The starting design was a 121-residue nanobody modelled against a bacterial secondary thiamine-phosphate synthase enzyme, with its CDRs and part of its framework lying across a surface of strands and loops. All structures and binding effects described here were computed, and none was observed experimentally.

Target sequence: METISVRTKDRNSFIEITDEIAGIISRKGWSDGIIVVYTPHTTSAVTINENADPDVQSDMKGFLSKLIPNLSEFLHAEGNSDSHIKSSLVGCSETVIVEDGHMILGTWQGIYFCEFDGPRTRKVHLKFIKS

Starting nanobody: QVQLVESGGGLVQAGGSLRLSCAASGFTFPIVDMHWYRQAPGKEREWVAAIFIEDGDTHYADSVKGRFTISRDNAKNTVYLQMNSLKPEDTAVYYCNVIEDDEYLGELDYWGQGTQVTVSA

Structure prediction before any mutation:
């Protein structure tokens, strides 16, 4: 299992980790199989979405915050239930196909770590399952 | 046993200054982040400032930039919040938050009991 450390600087941020994962694939010689991209944090997520137009991430973050405001009726003492809900909606993992040492991603696809309760030091775990 | 001991709160007039301290002890794993949060009556707890232990990098909420400074004493595992030019809107309970890095299970975060800051007009 390999681990990426991600530093986040805002309460909500999407950070592309595609190149970091590609570097690990090359160093470890992962040639054919799948990678589970997993975050162990309950206020963050992993997603695969467009990496070409930054407005896509801006619209996603903006709309998620409009859809899930931090409501005063939430009971969680830390005051971050909106972040927990976003984490569950987006999900804590993605599965990526690897062939001939390359991730099978569409032209516009990047792998994103989604912070919902930053700034923080965060972890992403990579597990390779050989085929 | 992990312990966080906050001090330095109190009553101060608007425009005054206070320095909060949080002494941290009893950690099993390395500390990676130290934070201050605050909670005003009837409001959600909000993030105020962070210091990242690896390189000393600091971040602030917009509402406190230029007035508050987070710092750390490397020898004592103590984090400070210097609060200058205080406003009545800064009245809150201030909480220390410390993040311990467990390599396998991710982050373990710990909270202090809070210290009251009251800023009179």
């Amino acid at each position: 299992m390999e681990t990426i450390s991600v530093r986040t600087k805002d309460r909500n941020s999407f950070i592309e980790i595609t190149d970091e994962i590609a570097g690990i694939i090359s160093r470890k010689g992962w040639s054919d199989g799948i990678i589970v991209v997993y975050t162990p944090h309950t206020t963050s997520a992993v997603t695969i979405n467009e990496n070409a137009d930054p407005d896509v991430q801006s619209d996603m973050k903006g709309f998620l915050s409009k859809l899930i405001p931090n409501l005063s009726e939430f009971l969680h003492a830390e005051g971050n239930s909106d972040s927990h809900i976003k984490s569950s909606l987006v999900g804590c993992s993605e599965t990526v196909i690897v062939e001939d040492g390359h991730m099978i991603l569409g032209t516009w696809q990047g792998i994103y770590f989604c912070e919902f309760d930053g700034p923080r030091t965060r972890k992403v775990h990579l597990k390779f399952i050989k085929s | 046993q992990v312990q966080l001991v906050e001090s330095g709160g109190g009553l101060v007039q608007a425009g005054g200054s206070l320095r909060l301290s949080c002494a941290a002890s009893g950690f099993t794993f390395p500390i990676v982040d130290m934070h201050w949060y605050r909670q005003a009556p009837g409001k959600e707890r909000e993030w105020v400032a962070a210091i990242f232990i690896e390189d000393g990098d600091t971040h602030y909420a917009d509402s406190v930039k230029g007035r508050f400074t987070i710092s750390r004493d490397n020898a004592k595992n103590t984090v400070y919040l210097q609060m200058n030019s205080l406003k009545p809107e800064d009245t809150a309970v201030y909480y220390c938050n410390v993040i311990e890095d467990d390599e396998y299970l991710g982050e373990l975060d710990y909270w202090g009991q809070g210290t009251q800051v009251t800023v009179s007009a």

Residues are numbered sequentially along each chain, without an antibody numbering scheme. In CDR2, E54, D55 and D57 formed salt bridges with target R7, while F52 lay against target R7, P119 and R120. In CDR1, V32 and D33 met target T121. In CDR3, I99 rested on target R120, D101 paired with target K123, and E107 paired with target R120 and R122. Framework residues R45 and W111 contacted target E78, which also lay close to the like-charged binder D109. Each variant was built on the best design so far, the baseline, and compared with it.

The first variant, I53V with D57E, improved predicted target engagement relative to the starting design. Binder position 53 made no stable contact as either isoleucine or valine. E57 kept the salt bridge to target R7 with a side chain one methylene longer, and binder D33 gained packing against target R120. The extra reach may have suited the arginine, though the two substitutions were not tested separately. Both were carried forward.

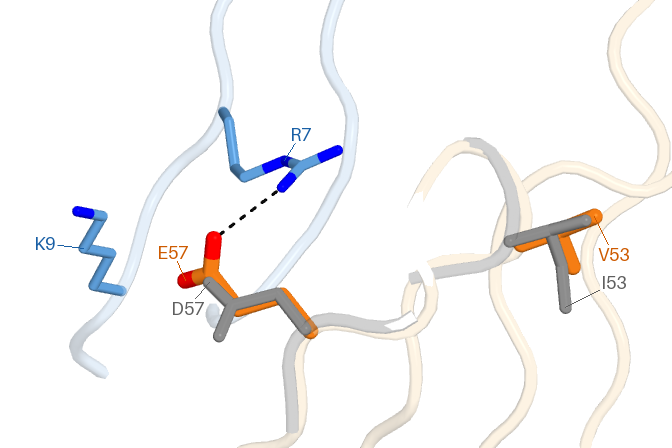
D57E and I53V are shown with target R7 and K9, with old side chains in gray, new ones in orange and target residues in blue. Only one of the repeated predictions is pictured each time, with dashes for its possible hydrogen bonds; the discussion ignores those that don't recur across predictions.

With D33N, D55I and D102K, the interface was predicted to bind worse than the baseline. N33 kept the hydrogen bond to the backbone of target T121 but lost its other contacts with that residue. I55 could only pack against target R7, and binder E57 lost its salt bridge there too. K102 gave up a glancing contact with target K123. Removing acids from a face that met so many basic residues was a plausible cost.

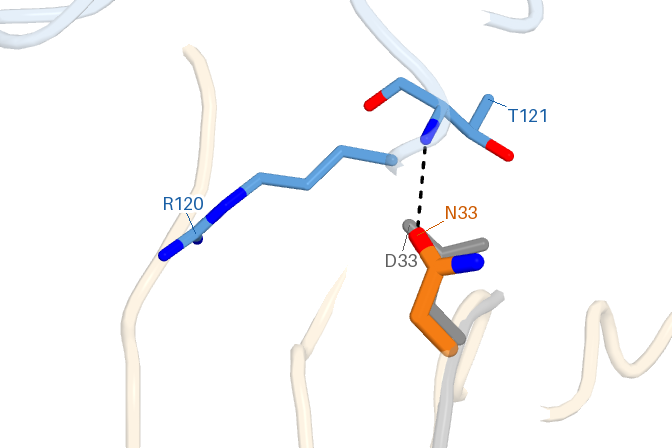
D33N is shown with target R120 and T121.

Computed against the baseline, D33E, F52R and E57A were strongly negative for binding. The variant had no reliable pose from which to read new contacts. It had removed an acid paired with target R7 and replaced the aromatic ring lying on target R7, P119 and R120 with a positive side chain, so charge repulsion was a reasonable suspicion.

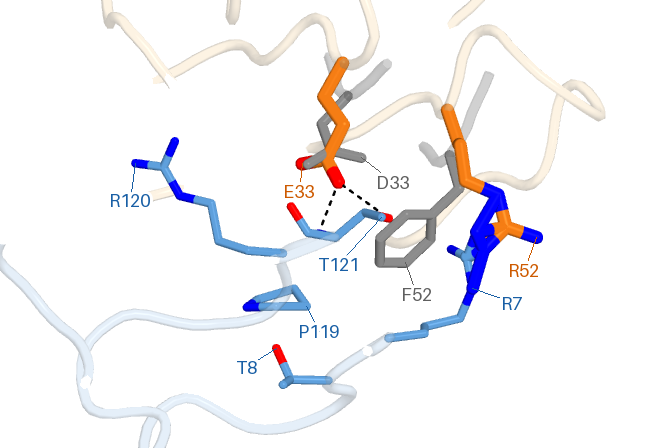
F52R and D33E are shown with target R7, T8, P119, R120 and T121.

Predicted affinity for D33S, E57F and E107R was severely compromised. Again the nanobody could not be placed with confidence. In the baseline, D33 had hydrogen-bonded to target T121, E57 had paired with target R7, and E107 had paired with target R120 and R122. The charge reversal at 107 looked especially unfavorable, although all three acids went at once.

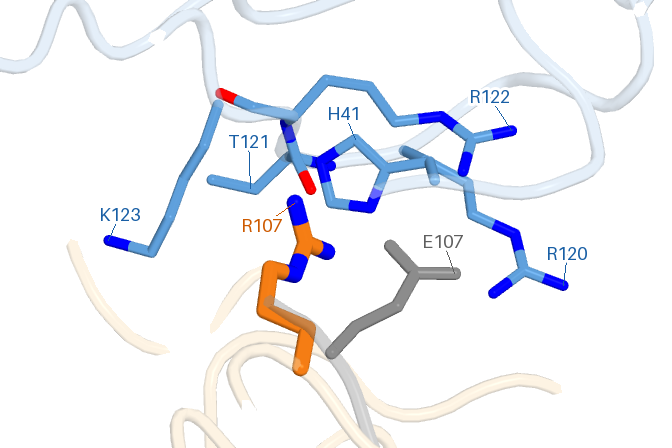
E107R, laid onto the baseline pose, is shown with target H41, R120, T121, R122 and K123.

D55E with G106T reduced modelled target engagement. Despite keeping its charge, E55 no longer held target R7, and binder E57 lost its salt bridge as well. G106 had brushed target P40, H41 and K123, whereas threonine made no lasting contact. Side-chain length may have mattered at 55, or the CDR3 loop may have needed the flexibility of glycine.

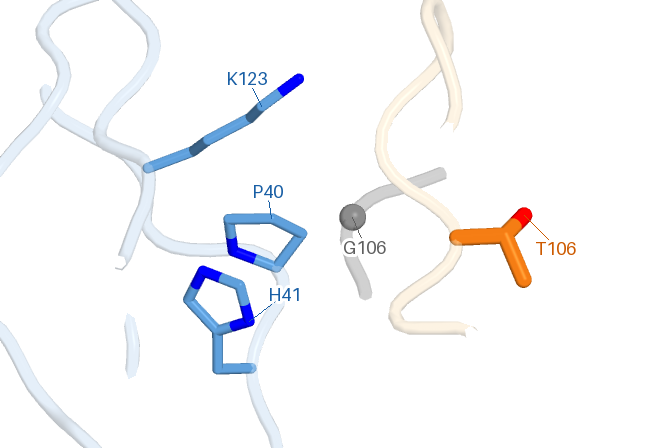
G106T is shown with target P40, H41 and K123.

The D55N, D102N and L105T variant was expected to bind less well than the baseline. N55, similar in size to aspartate but neutral, only grazed target R7, and binder E57 again lost its pairing with that arginine. N102 lost a light contact with target K123, T105 stayed marginal at target P40, and framework E44 came off target S72. Weaker charge pairing around target R7 seemed the likeliest explanation.

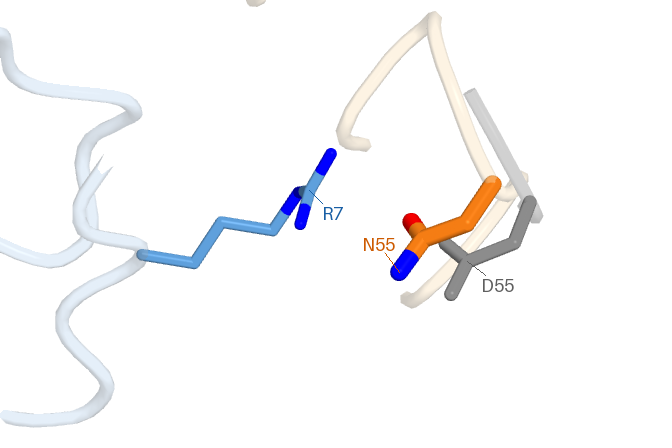
D55N is shown with target R7.

The computed outcome of I99L, E107R and D109N was a large loss in binding. L99 packed against target R120 as isoleucine had. R107 touched target H41 and hydrogen-bonded to the backbone of target T121, but it forfeited the salt bridges to target R120 and R122 and brought a positive charge beside the former. N109 removed the like-charge approach to target E78, while binder R45 lost its packing there. Any relief was probably outweighed by the reversal at 107.

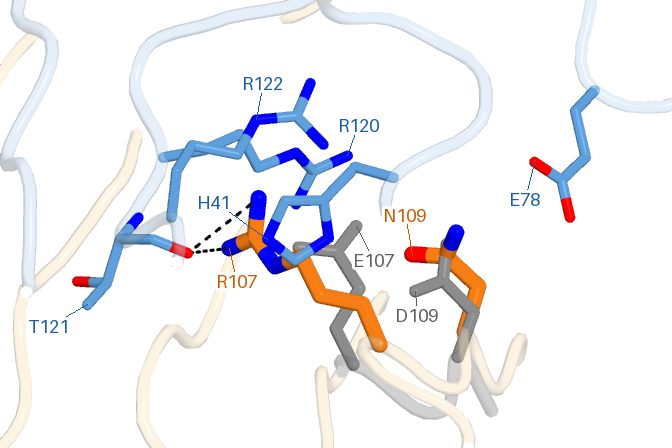
E107R and D109N are shown with target H41, E78, R120, T121 and R122.

Predicted affinity for V32T, I99D and L105G was improved. Where isoleucine had offered target R120 only packing, D99 added a salt bridge. Binder H35 now packed against the same arginine, and binder Y37 and N97 hydrogen-bonded to it. T32 stayed against target T121, and G105 made only fleeting contacts. Binder D33 lost its packing, and binder E107 its hydrogen bond to target H41. A polar pocket for the guanidinium group of target R120 was an attractive explanation, though I99D was not tested alone. All three substitutions joined the baseline.

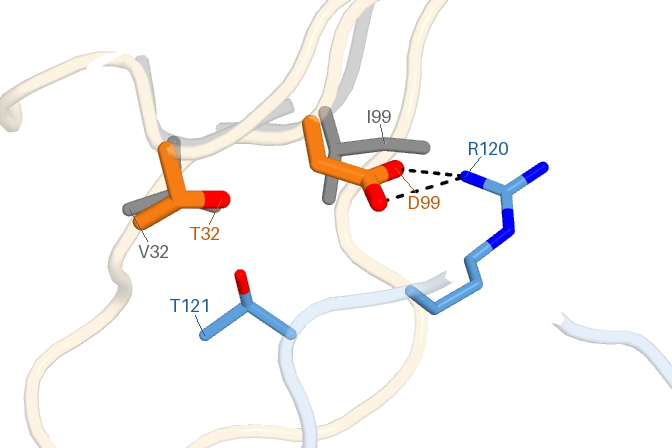
I99D and V32T are shown with target R120 and T121.

D33N with D101E lowered predicted engagement relative to this new baseline. N33 kept the hydrogen bonds to target T121, E101 kept the salt bridge to target K123, and both added packing, so their own contacts did not explain the result. The cost may have lain nearby, where binder T32 left target T121, and target R120 lost its hydrogen bond from binder N97 and its packing with binder D99.

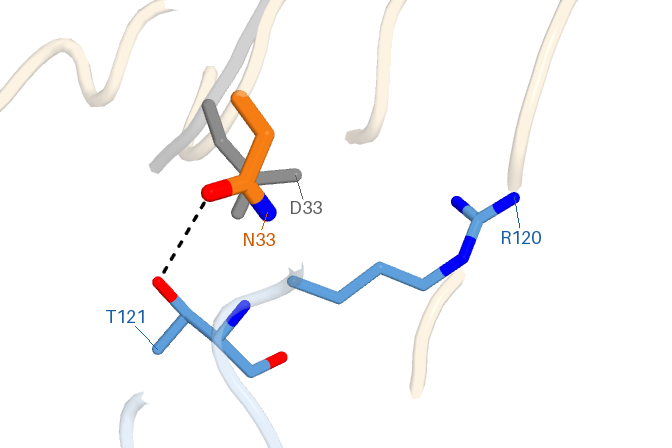
D33N is shown beside target R120 and T121.

With H35Y, D102N and G106D, the modelled interface bound far worse. Y35 still lay against target R120, but the backbone hydrogen bonds from binder 102 to target K123 and from binder 106 to target H41 disappeared. Binder T32 and D33 loosened their hold on target T121, and binder R45 left target E78. A larger ring at 35 or a side chain in place of the loop glycine could have disturbed the fit this widely.

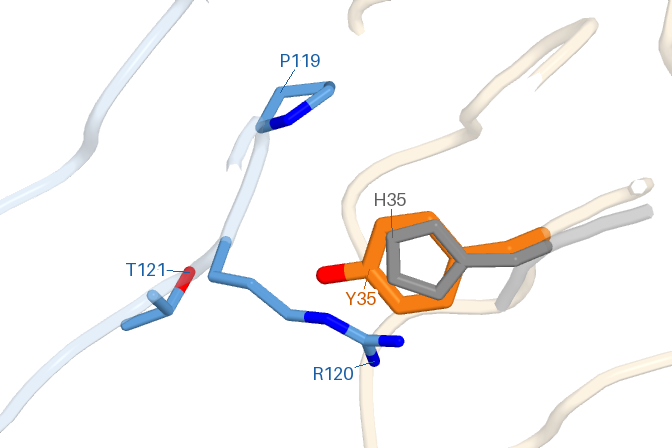
H35Y is shown with target P119, R120 and T121.

F52L with D102S was computed to be strongly negative for binding. No dependable pose emerged. F52 had spanned target R7, P119, R120 and T121, and leucine lacks the flat aromatic face that suits arginine and proline. D102 had bonded to target K123 through the backbone, which serine could in principle preserve, so suspicion fell more on the missing ring.

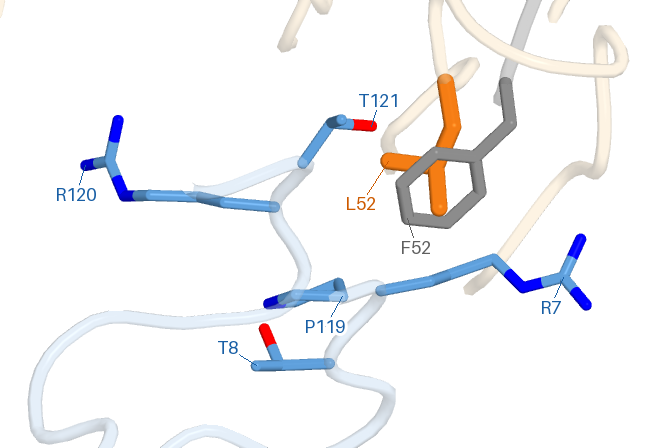
F52L is shown with target R7, T8, P119, R120 and T121.

Expected affinity for D99W with G105W was compromised. W99 packed against target R120 but could not form the salt bridge, and W105 found no stable partner. Binder E107 also lost its packing and hydrogen bond with target T42. Added bulk apparently did not make up for the missing charge.

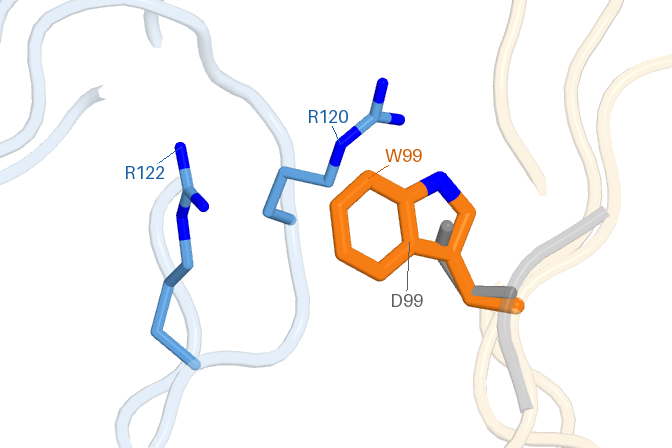
D99W is shown with target R120 and R122.

The predicted effect of D33E with D101S was reduced target engagement. E33 retained the hydrogen bonds to target T121 and added packing, but S101 traded the salt bridge with target K123 for a faint touch. Binder E107 regained a hydrogen bond to target H41, while binder H35 and N97 lost target R120 and binder R45 lost target E78. Either the missing ion pair or the disturbed arginine pocket could have been responsible.

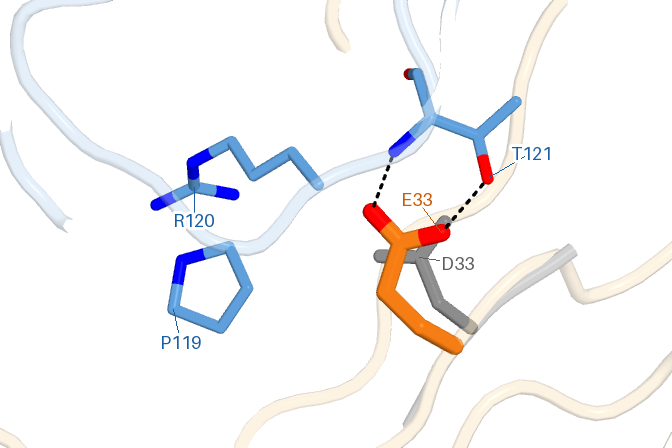
D33E is shown with target P119, R120 and T121.

The D55Y and Y104R variant was predicted to bind much worse. Its placement was too uncertain to interpret. In the baseline, D55 had paired with target R7, and Y104 had rested on target M1 while making a backbone hydrogen bond to target H125. Both substitutions made the binder less negative, which probably suited this basic surface poorly.

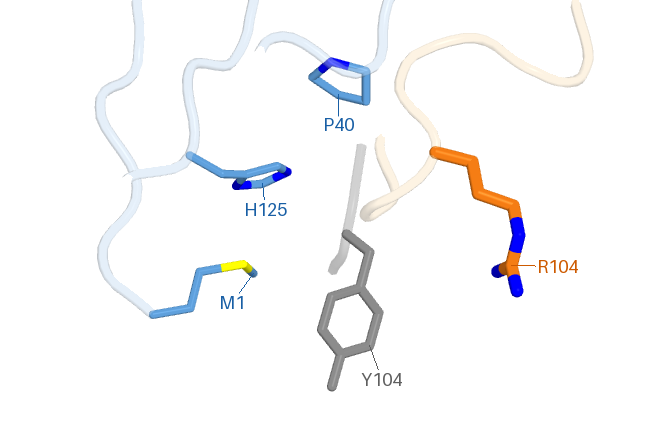
Y104R, laid onto the baseline pose, is shown with target M1, P40 and H125.

Against the baseline, P30E with D101E gave a sharply negative computed outcome. This variant also lacked a trustworthy pose. P30 had made no regular target contact, and E101 had kept its salt bridge to target K123 in an earlier variant, so contacts offered little explanation. Losing the proline may have altered the shape of CDR1, though D101E could also have contributed.

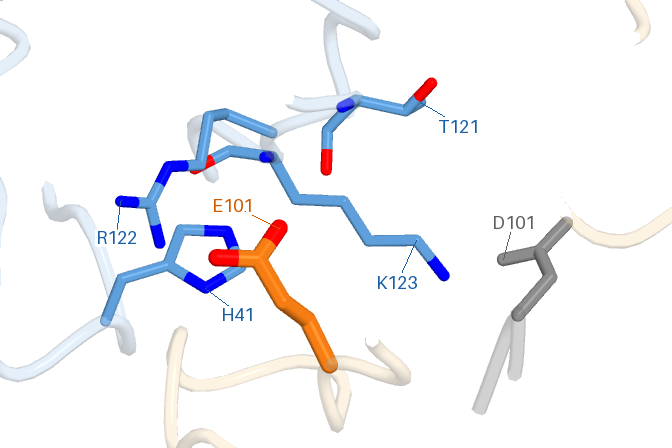
D101E, laid onto the baseline pose, is shown with target H41, T121, R122 and K123.

Modelled affinity for D55N with D99H was badly compromised. N55 scarcely reached target R7. H99 packed against target R120 and hydrogen-bonded to it, but the salt bridge was gone, as were the contacts of binder H35 and Y37 with that arginine. Binder R45 also left target E78. Losing charge pairing at both arginines together could account for the size of the drop.

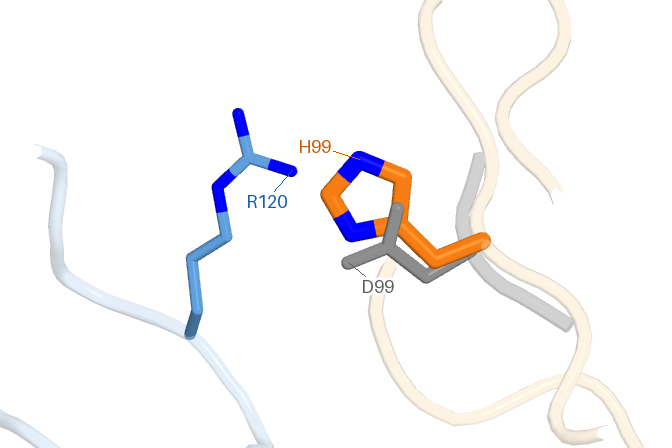
D99H is shown with target R120.

D55E, E57V and H59E greatly reduced predicted engagement. E55 only skimmed target R7, V57 replaced salt bridges to target R7 and K9 with packing on the arginine, and binder E54 lost its salt bridge too. E59 hardly met target K9 despite its complementary charge. Gains elsewhere, including a salt bridge from binder D109 to target R120, apparently could not offset the disengaged CDR2 acids.

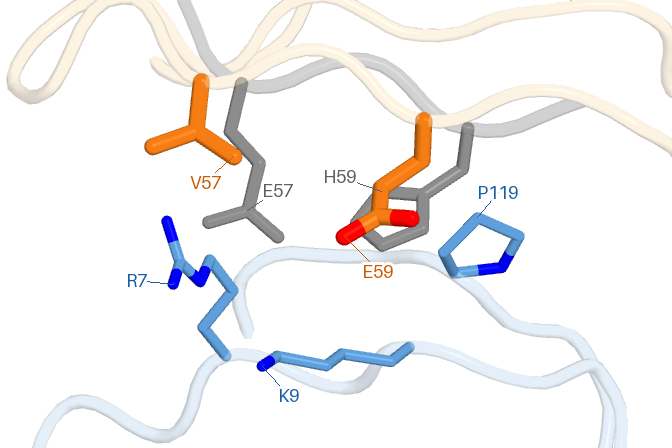
E57V and H59E are shown with target R7, K9 and P119.

With F29S, D33N and D109S, the interface was predicted to bind about as well as the baseline. Position 29 had no stable target contact before or after, N33 kept the hydrogen bonds to target T121, and S109 removed the like charge near target E78. Binder H35 gained a hydrogen bond to the backbone of target P119, while binder T32 and D99 lost packing. Gains and losses may have cancelled, and the baseline was retained.

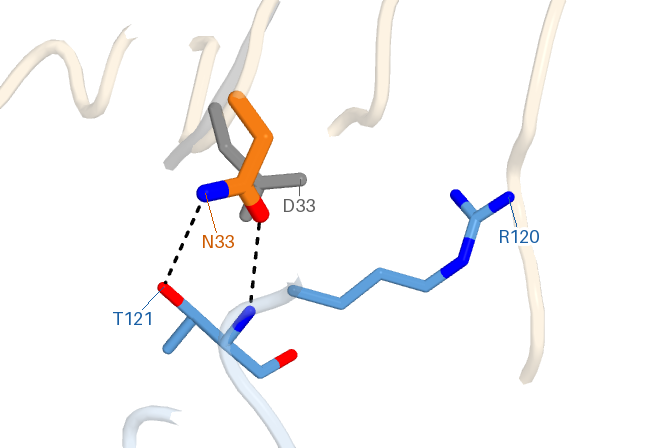
D33N is shown alongside target R120 and T121.

The best design overall carried V32T, I53V, D57E, I99D and L105G. It was predicted to bind better than the starting nanobody, with moderate confidence in its modelled interface.

Final nanobody: QVQLVESGGGLVQAGGSLRLSCAASGFTFPITDMHWYRQAPGKEREWVAAIFVEDGETHYADSVKGRFTISRDNAKNTVYLQMNSLKPEDTAVYYCNVDEDDEYGGELDYWGQGTQVTVSA

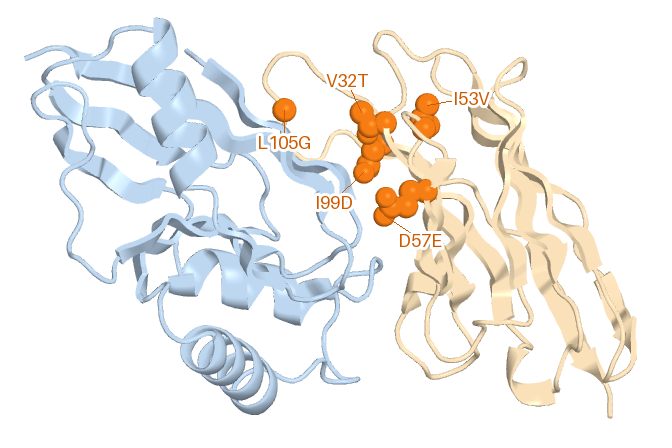
The whole final complex is shown with the target in pale blue, the binder in pale orange and the side chains that differ from the start as orange spheres.

Taken together, the predictions favored a binder that met this target's basic residues with well-placed acids, although every inference rested on substitutions made in groups. Target R120 was best served by aspartate at binder 99, surrounded by binder H35, Y37 and N97. Target R7 and K9 suited the CDR2 cluster of E54, D55 and E57, and every variant that replaced D55 fared worse, even with glutamate. The predictions also favored aspartate at binder 101 for target K123, and glutamate at binder 107, which ended up against target H41 and T42.

Around those charges, they favored an aromatic ring at binder 52, a hydrogen-bonding side chain at 33 for target T121, and retention of binder P30, Y104 and G106. They argued against arginine at binder 52, 104 or 107, against trading salt bridges for hydrophobic bulk, and against assuming that aspartate and glutamate were interchangeable.